# Nanobody variants against a bacterial MaoC-like domain-containing protein

The target was a bacterial MaoC-like domain-containing protein.

Target sequence: MDIKEKTINDIKLGDFVEFTKTITETDVYLFAGITCDYAPHHINEEFAKTTMFGERIVHGFLTASLTSSCTSQIVAPGGLSLGNSFKFLKPVRFGDTITAKAEVTEIIPKKKIVKIRTTCTNQKGELVLDGETVQLMRVR

Starting nanobody, numbered sequentially along its chain: EVQLVESGGGLVQAGGSLRLSCVASGIDPRRFRLAWYRQPPGNERDWVATIINDIPKYADSVKGRFTVSRDNAKNTLYLQMNSLEPEDTATYYCWDLNSKIWGQGTLVTVSS

All structures and binding outcomes here were computed by a model, and none was measured experimentally.

1. R33Y with I55F gave much lower predicted affinity than the starting design. Binder Arg33, in CDR1, had rested against target Thr99 and hydrogen-bonded to Thr121, while binder Ile55, in CDR2, had no consistent contact. The variant could not be placed reliably. Losing arginine's long, polar reach is a plausible cause, though neither change was isolated.

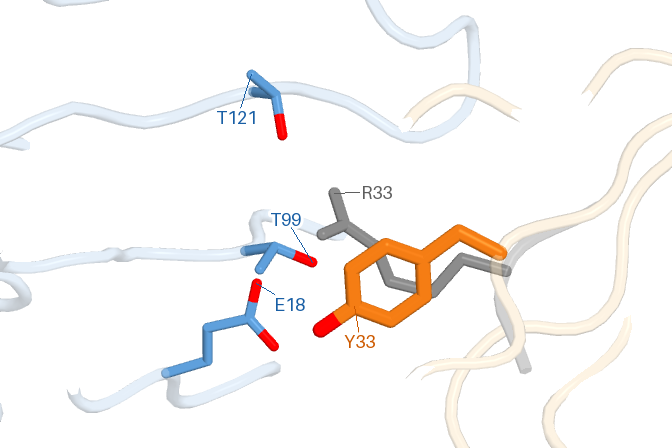
R33Y overlaid on the earlier pose near target Glu18, Thr99 and Thr121, with the old side chain gray, the new one orange and target residues blue. In every panel, a dashed line is a polar contact in that particular model; some don't hold up in repeat predictions, and the text doesn't count them.

2. K57Q raised predicted affinity and became the working design. Like lysine, glutamine at this CDR2 position hydrogen-bonded to the backbone of target Gly95 and lay against Gln123, but it also touched and hydrogen-bonded to target Thr97. A neutral amide, able to donate and accept hydrogen bonds, probably suited this polar patch better.

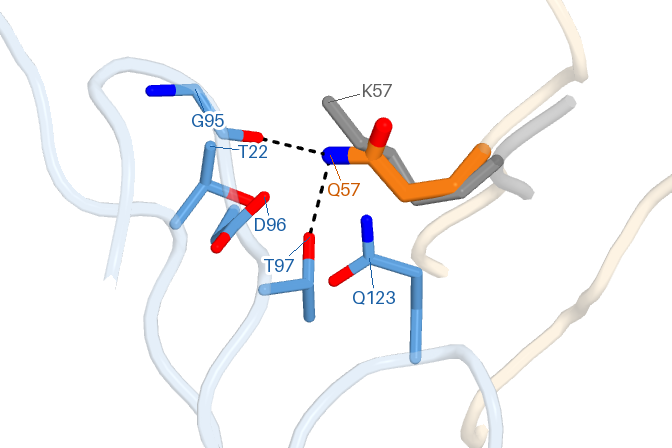
K57Q beside target Gly95, Thr97 and Gln123.

3. With R33H, predicted affinity fell far below that of the working design. No dependable binding arrangement emerged. Histidine is shorter than arginine and mostly uncharged, so it probably could not replace the contacts with target Thr99 and Thr121.

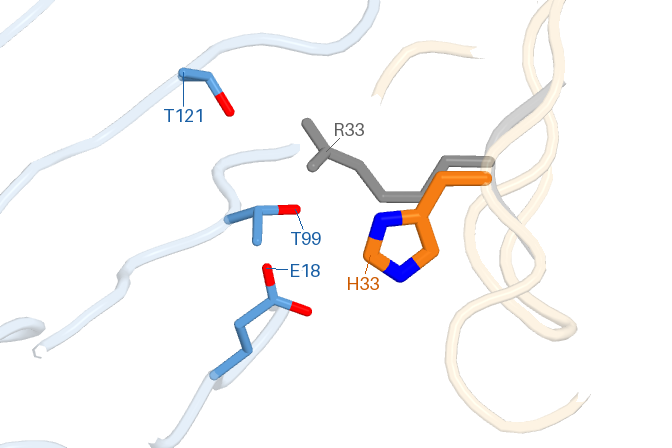
R33H beside target Glu18, Thr99 and Thr121.

4. D54G and Q57K together lowered predicted affinity sharply, leaving the pose uncertain. The variant gave up the glutamine that had bonded to target Thr97. Binder Asp54 had no regular partner on the target, but since the starting design had accommodated Lys57, glycine may have added to the loss by loosening CDR2.

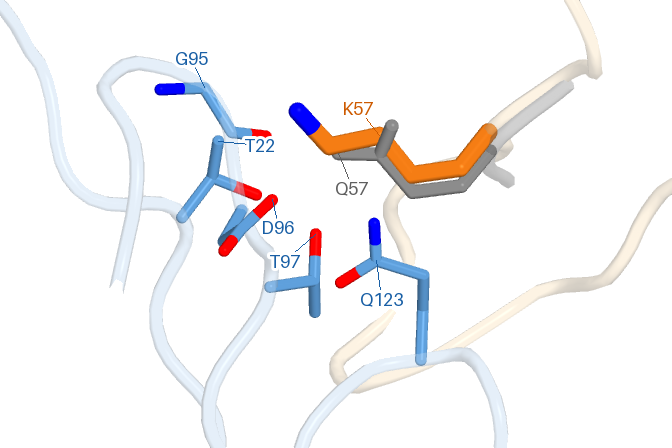
Q57K overlaid on the earlier pose near target Gly95, Thr97 and Gln123.

5. For R33W with T50N, predicted affinity was much lower, and the model found no convincing placement. Binder Thr50, in CDR2, had sat against target Gln123 and hydrogen-bonded to its backbone, while binder Arg33 had reached target Thr99 and Thr121. Either the bulky tryptophan or asparagine's different bonding geometry could have spoiled the fit.

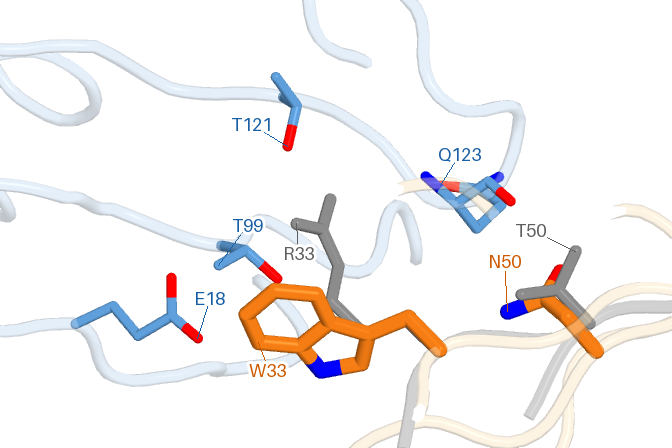
R33W and T50N overlaid on the earlier pose near target Thr99, Thr121 and Gln123.

6. Q57Y lowered predicted affinity. Tyrosine still lay against target Thr97 and Gln123, but the hydrogen bonds to Thr97 and the Gly95 backbone were gone. This suggested that covering the patch with a ring was worth less than satisfying its polar groups.

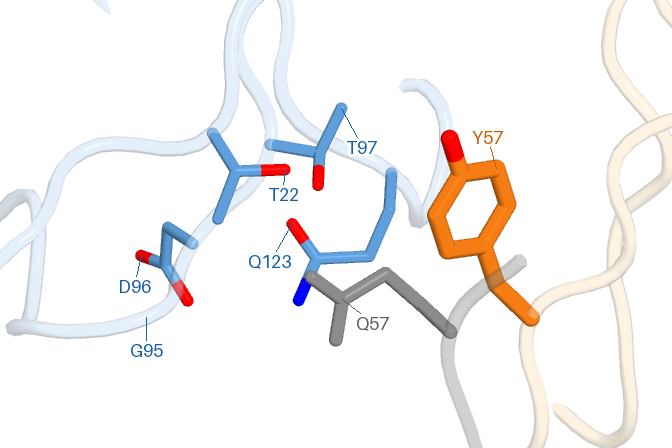
Q57Y beside target Gly95, Thr97 and Gln123.

7. The pair R31E and W95V had lower predicted affinity. Binder Arg31, in CDR1, had leaned on target Phe16 and formed a salt bridge with Glu18, despite the nearby positive charge of target Lys101. Glutamate lost both contacts and set a negative charge beside Glu18, probably repelling it. In CDR3, valine lost binder Trp95's faint contact with target Lys124 and Gly125, which may also have mattered.

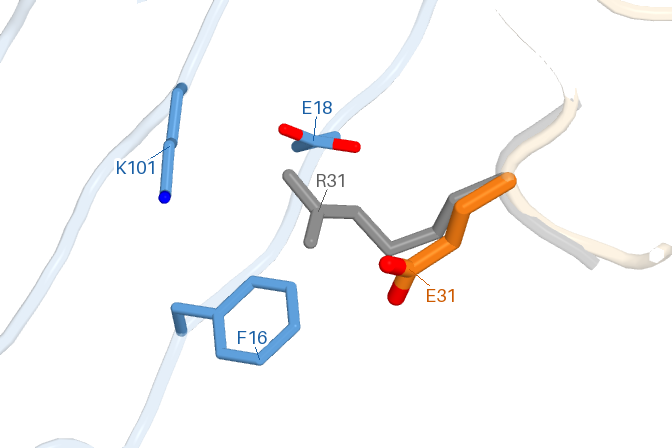
R31E beside target Phe16, Glu18 and Lys101.

8. W95Y with L97Y made predicted affinity much lower. In the binder's CDR3, Leu97 had rested on target Gly125, and binder Trp95 had grazed target Lys124 and Gly125. A rigid tyrosine at binder position 97 may have crowded this loop, but without a reliable pose the cause stayed unclear.

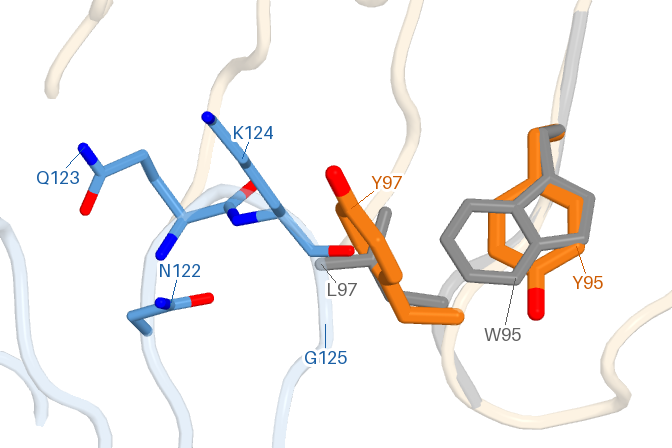
W95Y and L97Y overlaid on the earlier pose near target Asn122 to Gly125.

9. I55T with W95F gave higher predicted affinity, and both changes entered the working design. Binder Ile55 had by this stage brushed target Thr20, Thr22 and Thr97, whereas threonine made no lasting contact. Binder Phe95 only grazed target Lys124, and binder Gln57 stopped resting on target Thr97 while keeping its hydrogen bonds. These contacts did not explain the gain.

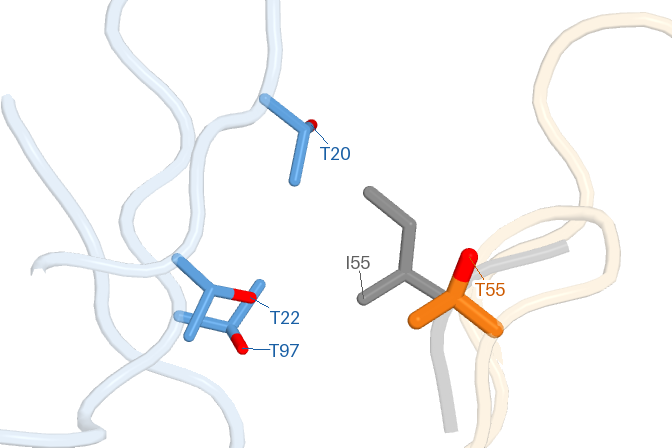
I55T beside target Thr20, Thr22 and Thr97.

10. After I52V, in CDR2, predicted affinity was lower. Valine kept the contact with target Thr20, and binder Arg33 even gained a hydrogen bond to target Thr99. The contacts gave no clear reason, although valine, a carbon smaller, may have filled the space less well.

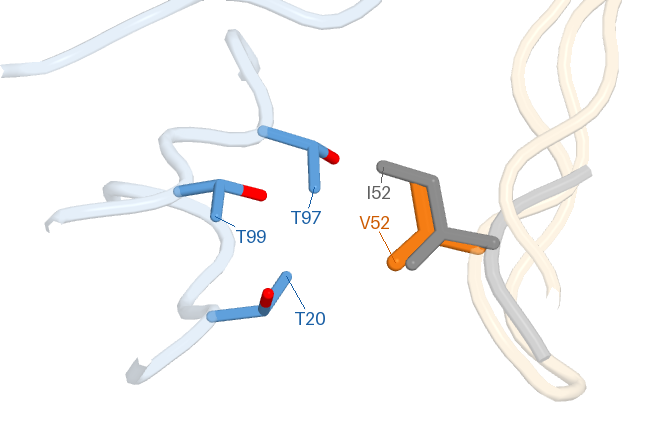
I52V beside target Thr20, Thr97 and Thr99.

11. Q57K and F95W, both returns to starting residues, lowered predicted affinity greatly and left no trustworthy pose. Binder Gln57 had bonded to target Gly95 and Thr97, while binder Phe95 had only skimmed target Lys124. Losing glutamine probably contributed, given variant 2. Only I55T separated this sequence from the start, so that change seemed of little help alone.

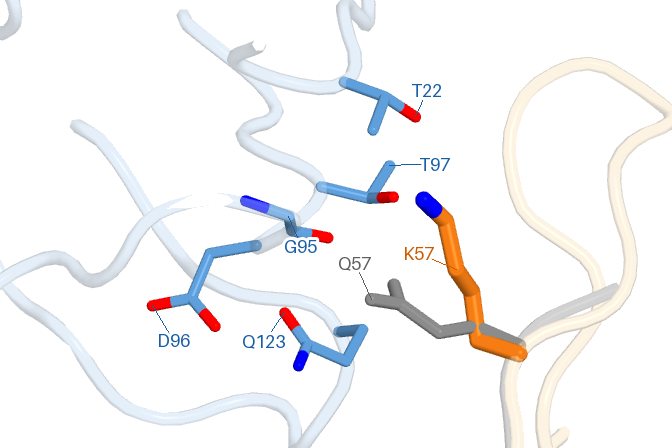
Q57K overlaid on the earlier pose near target Gly95, Thr97 and Gln123.

12. Combining T50I with F95L led to much lower predicted affinity and an unresolved placement. Isoleucine lacks the hydroxyl with which binder Thr50 presumably bonded to the backbone of target Gln123. That seemed a likelier cause than disturbing binder Phe95's light contact with target Lys124, but the effects were not separated.

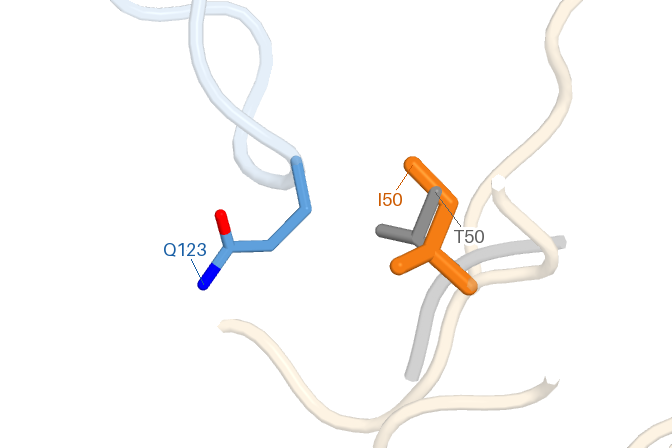
T50I overlaid on the earlier pose near target Gln123.

13. With T50S and L97I, predicted affinity was higher, and this became the working design. Binder Ser50 kept threonine's contact and backbone hydrogen bond with target Gln123. Binder Ile97 lay against target Lys124 and Gly125, where leucine had met Gln123 and Gly125. Elsewhere, binder Arg33 traded its packing against target Thr99 and bond to Thr121 for a salt bridge with Glu18 and a hydrogen bond to Thr99, and binder Ile52 shifted from target Thr20 to Thr97. Together the changes may have let the whole interface settle differently.

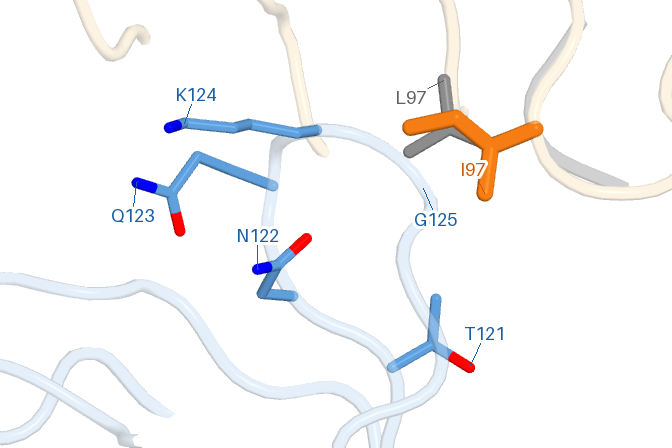
L97I beside target Gln123, Lys124 and Gly125.

14. I52P resulted in lower predicted affinity. Proline kept isoleucine's contact with target Thr97 but not with Gln123. Binder Ser50 and Gln57 lost packing, and binder Arg33 left target Glu18 for its earlier contacts with Thr99 and Thr121. Proline's constrained ring may have reshaped CDR2, at a cost that a new hydrogen bond from binder Asn53 to the target Thr20 backbone did not repay.

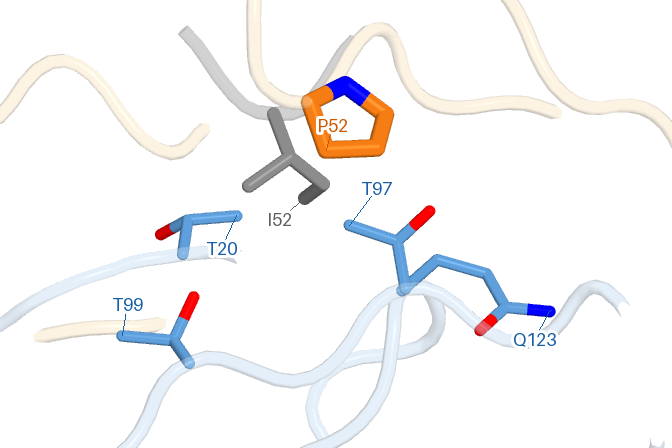
I52P beside target Thr20, Thr97 and Gln123.

15. R31N left predicted affinity far lower. Asparagine scarcely reached target Glu18, and both the salt bridge and the contact with target Phe16 disappeared. A short, neutral side chain apparently could supply neither the reach nor the charge of arginine.

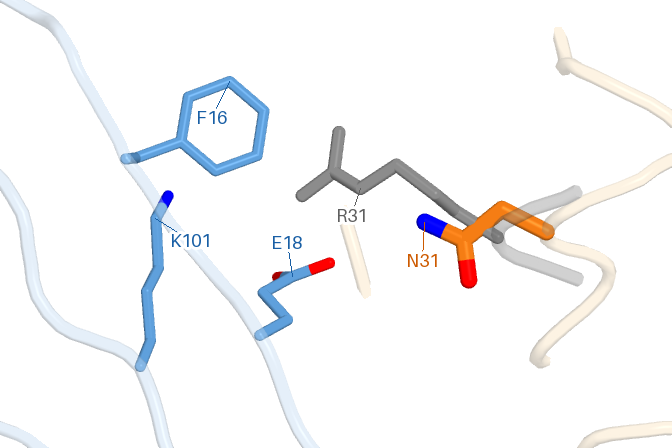
R31N beside target Phe16, Glu18 and Lys101.

16. S50T with I97V brought much lower predicted affinity. Threonine kept the interactions with target Gln123, but valine touched target Gly125 without reaching Lys124. Binder Arg33 lost its salt bridge to target Glu18 and hydrogen bond to Thr99, and binder Ile52 came away from target Thr97. Small differences in size thus seemed to spread across the interface.

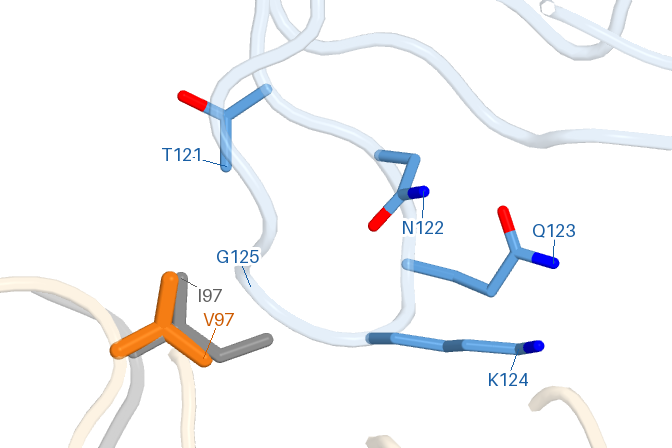
I97V beside target Gln123, Lys124 and Gly125.

17. With R31K, predicted affinity was lower. Lysine preserved the salt bridge with target Glu18 but lost Phe16, and binder Arg33 lost its hydrogen bond to target Thr99. Charge appeared to be only part of the role, with arginine's flat guanidinium group perhaps better suited to lying against an aromatic ring.

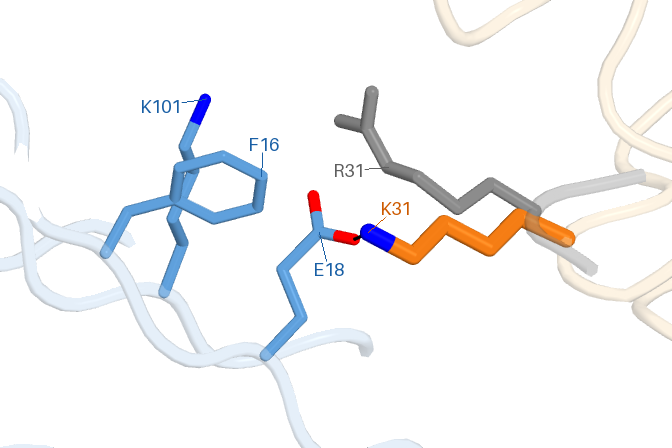
R31K beside target Phe16, Glu18 and Lys101.

18. P29S and I97L lowered predicted affinity by a wide margin. Neither residue at binder position 29, in CDR1, engaged the target consistently. Leucine kept target Gly125 but lost Lys124, binder Arg33 lost its bond to target Thr99, and binder Gln57 no longer rested on target Thr97. Leucine's different branching, a more flexible CDR1, or both could have been responsible.

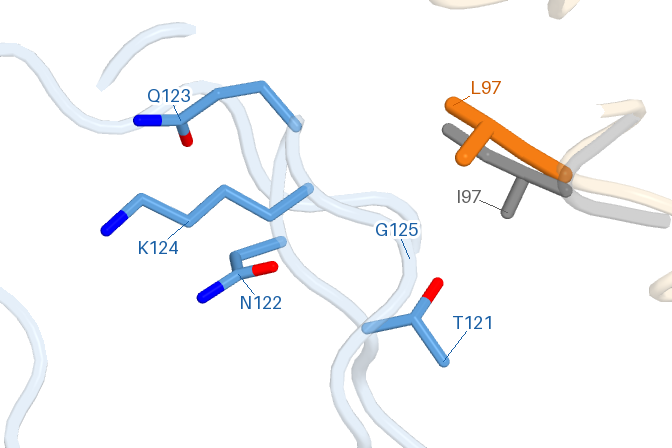
I97L beside target Gln123, Lys124 and Gly125.

The best design overall was variant 13, which carried T50S, I55T, K57Q, W95F and L97I. Its predicted affinity was much higher than that of the starting design, and its interface was modelled with confidence.

Final sequence: EVQLVESGGGLVQAGGSLRLSCVASGIDPRRFRLAWYRQPPGNERDWVASIINDTPQYADSVKGRFTVSRDNAKNTLYLQMNSLEPEDTATYYCFDINSKIWGQGTLVTVSS

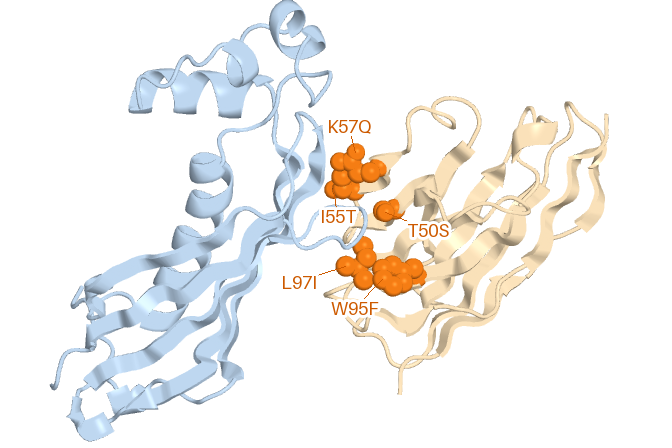
The whole final complex, with the target pale blue, the binder pale orange and side chains that differ from the start as orange spheres.

Against this target, the predictions favored arginine at binder positions 31 and 33. Both paired with target Glu18, the first also lying against Phe16 and the second bonding to Thr99. In CDR2 they favored glutamine at 57, bonding to target Thr97 and the Gly95 backbone, isoleucine at 52 against target Thr97 and Gln123, and a small hydroxyl side chain at 50 for the Gln123 backbone. The target's Gln123 to Gly125 loop was also held by binder Ile97, favored together with Ser50, and by the unchanged framework residues Trp47 and Tyr37, the latter bonding to the backbone of target Lys124. Binder Thr55 and Phe95 were favored as a pair, without a clear interface role.

The predictions argued against replacing either arginine, placing lysine or tyrosine at binder position 57, or placing valine or proline at 52. Larger residues at 50 and alternatives to isoleucine at 97 also fared poorly, though only paired changes tested them.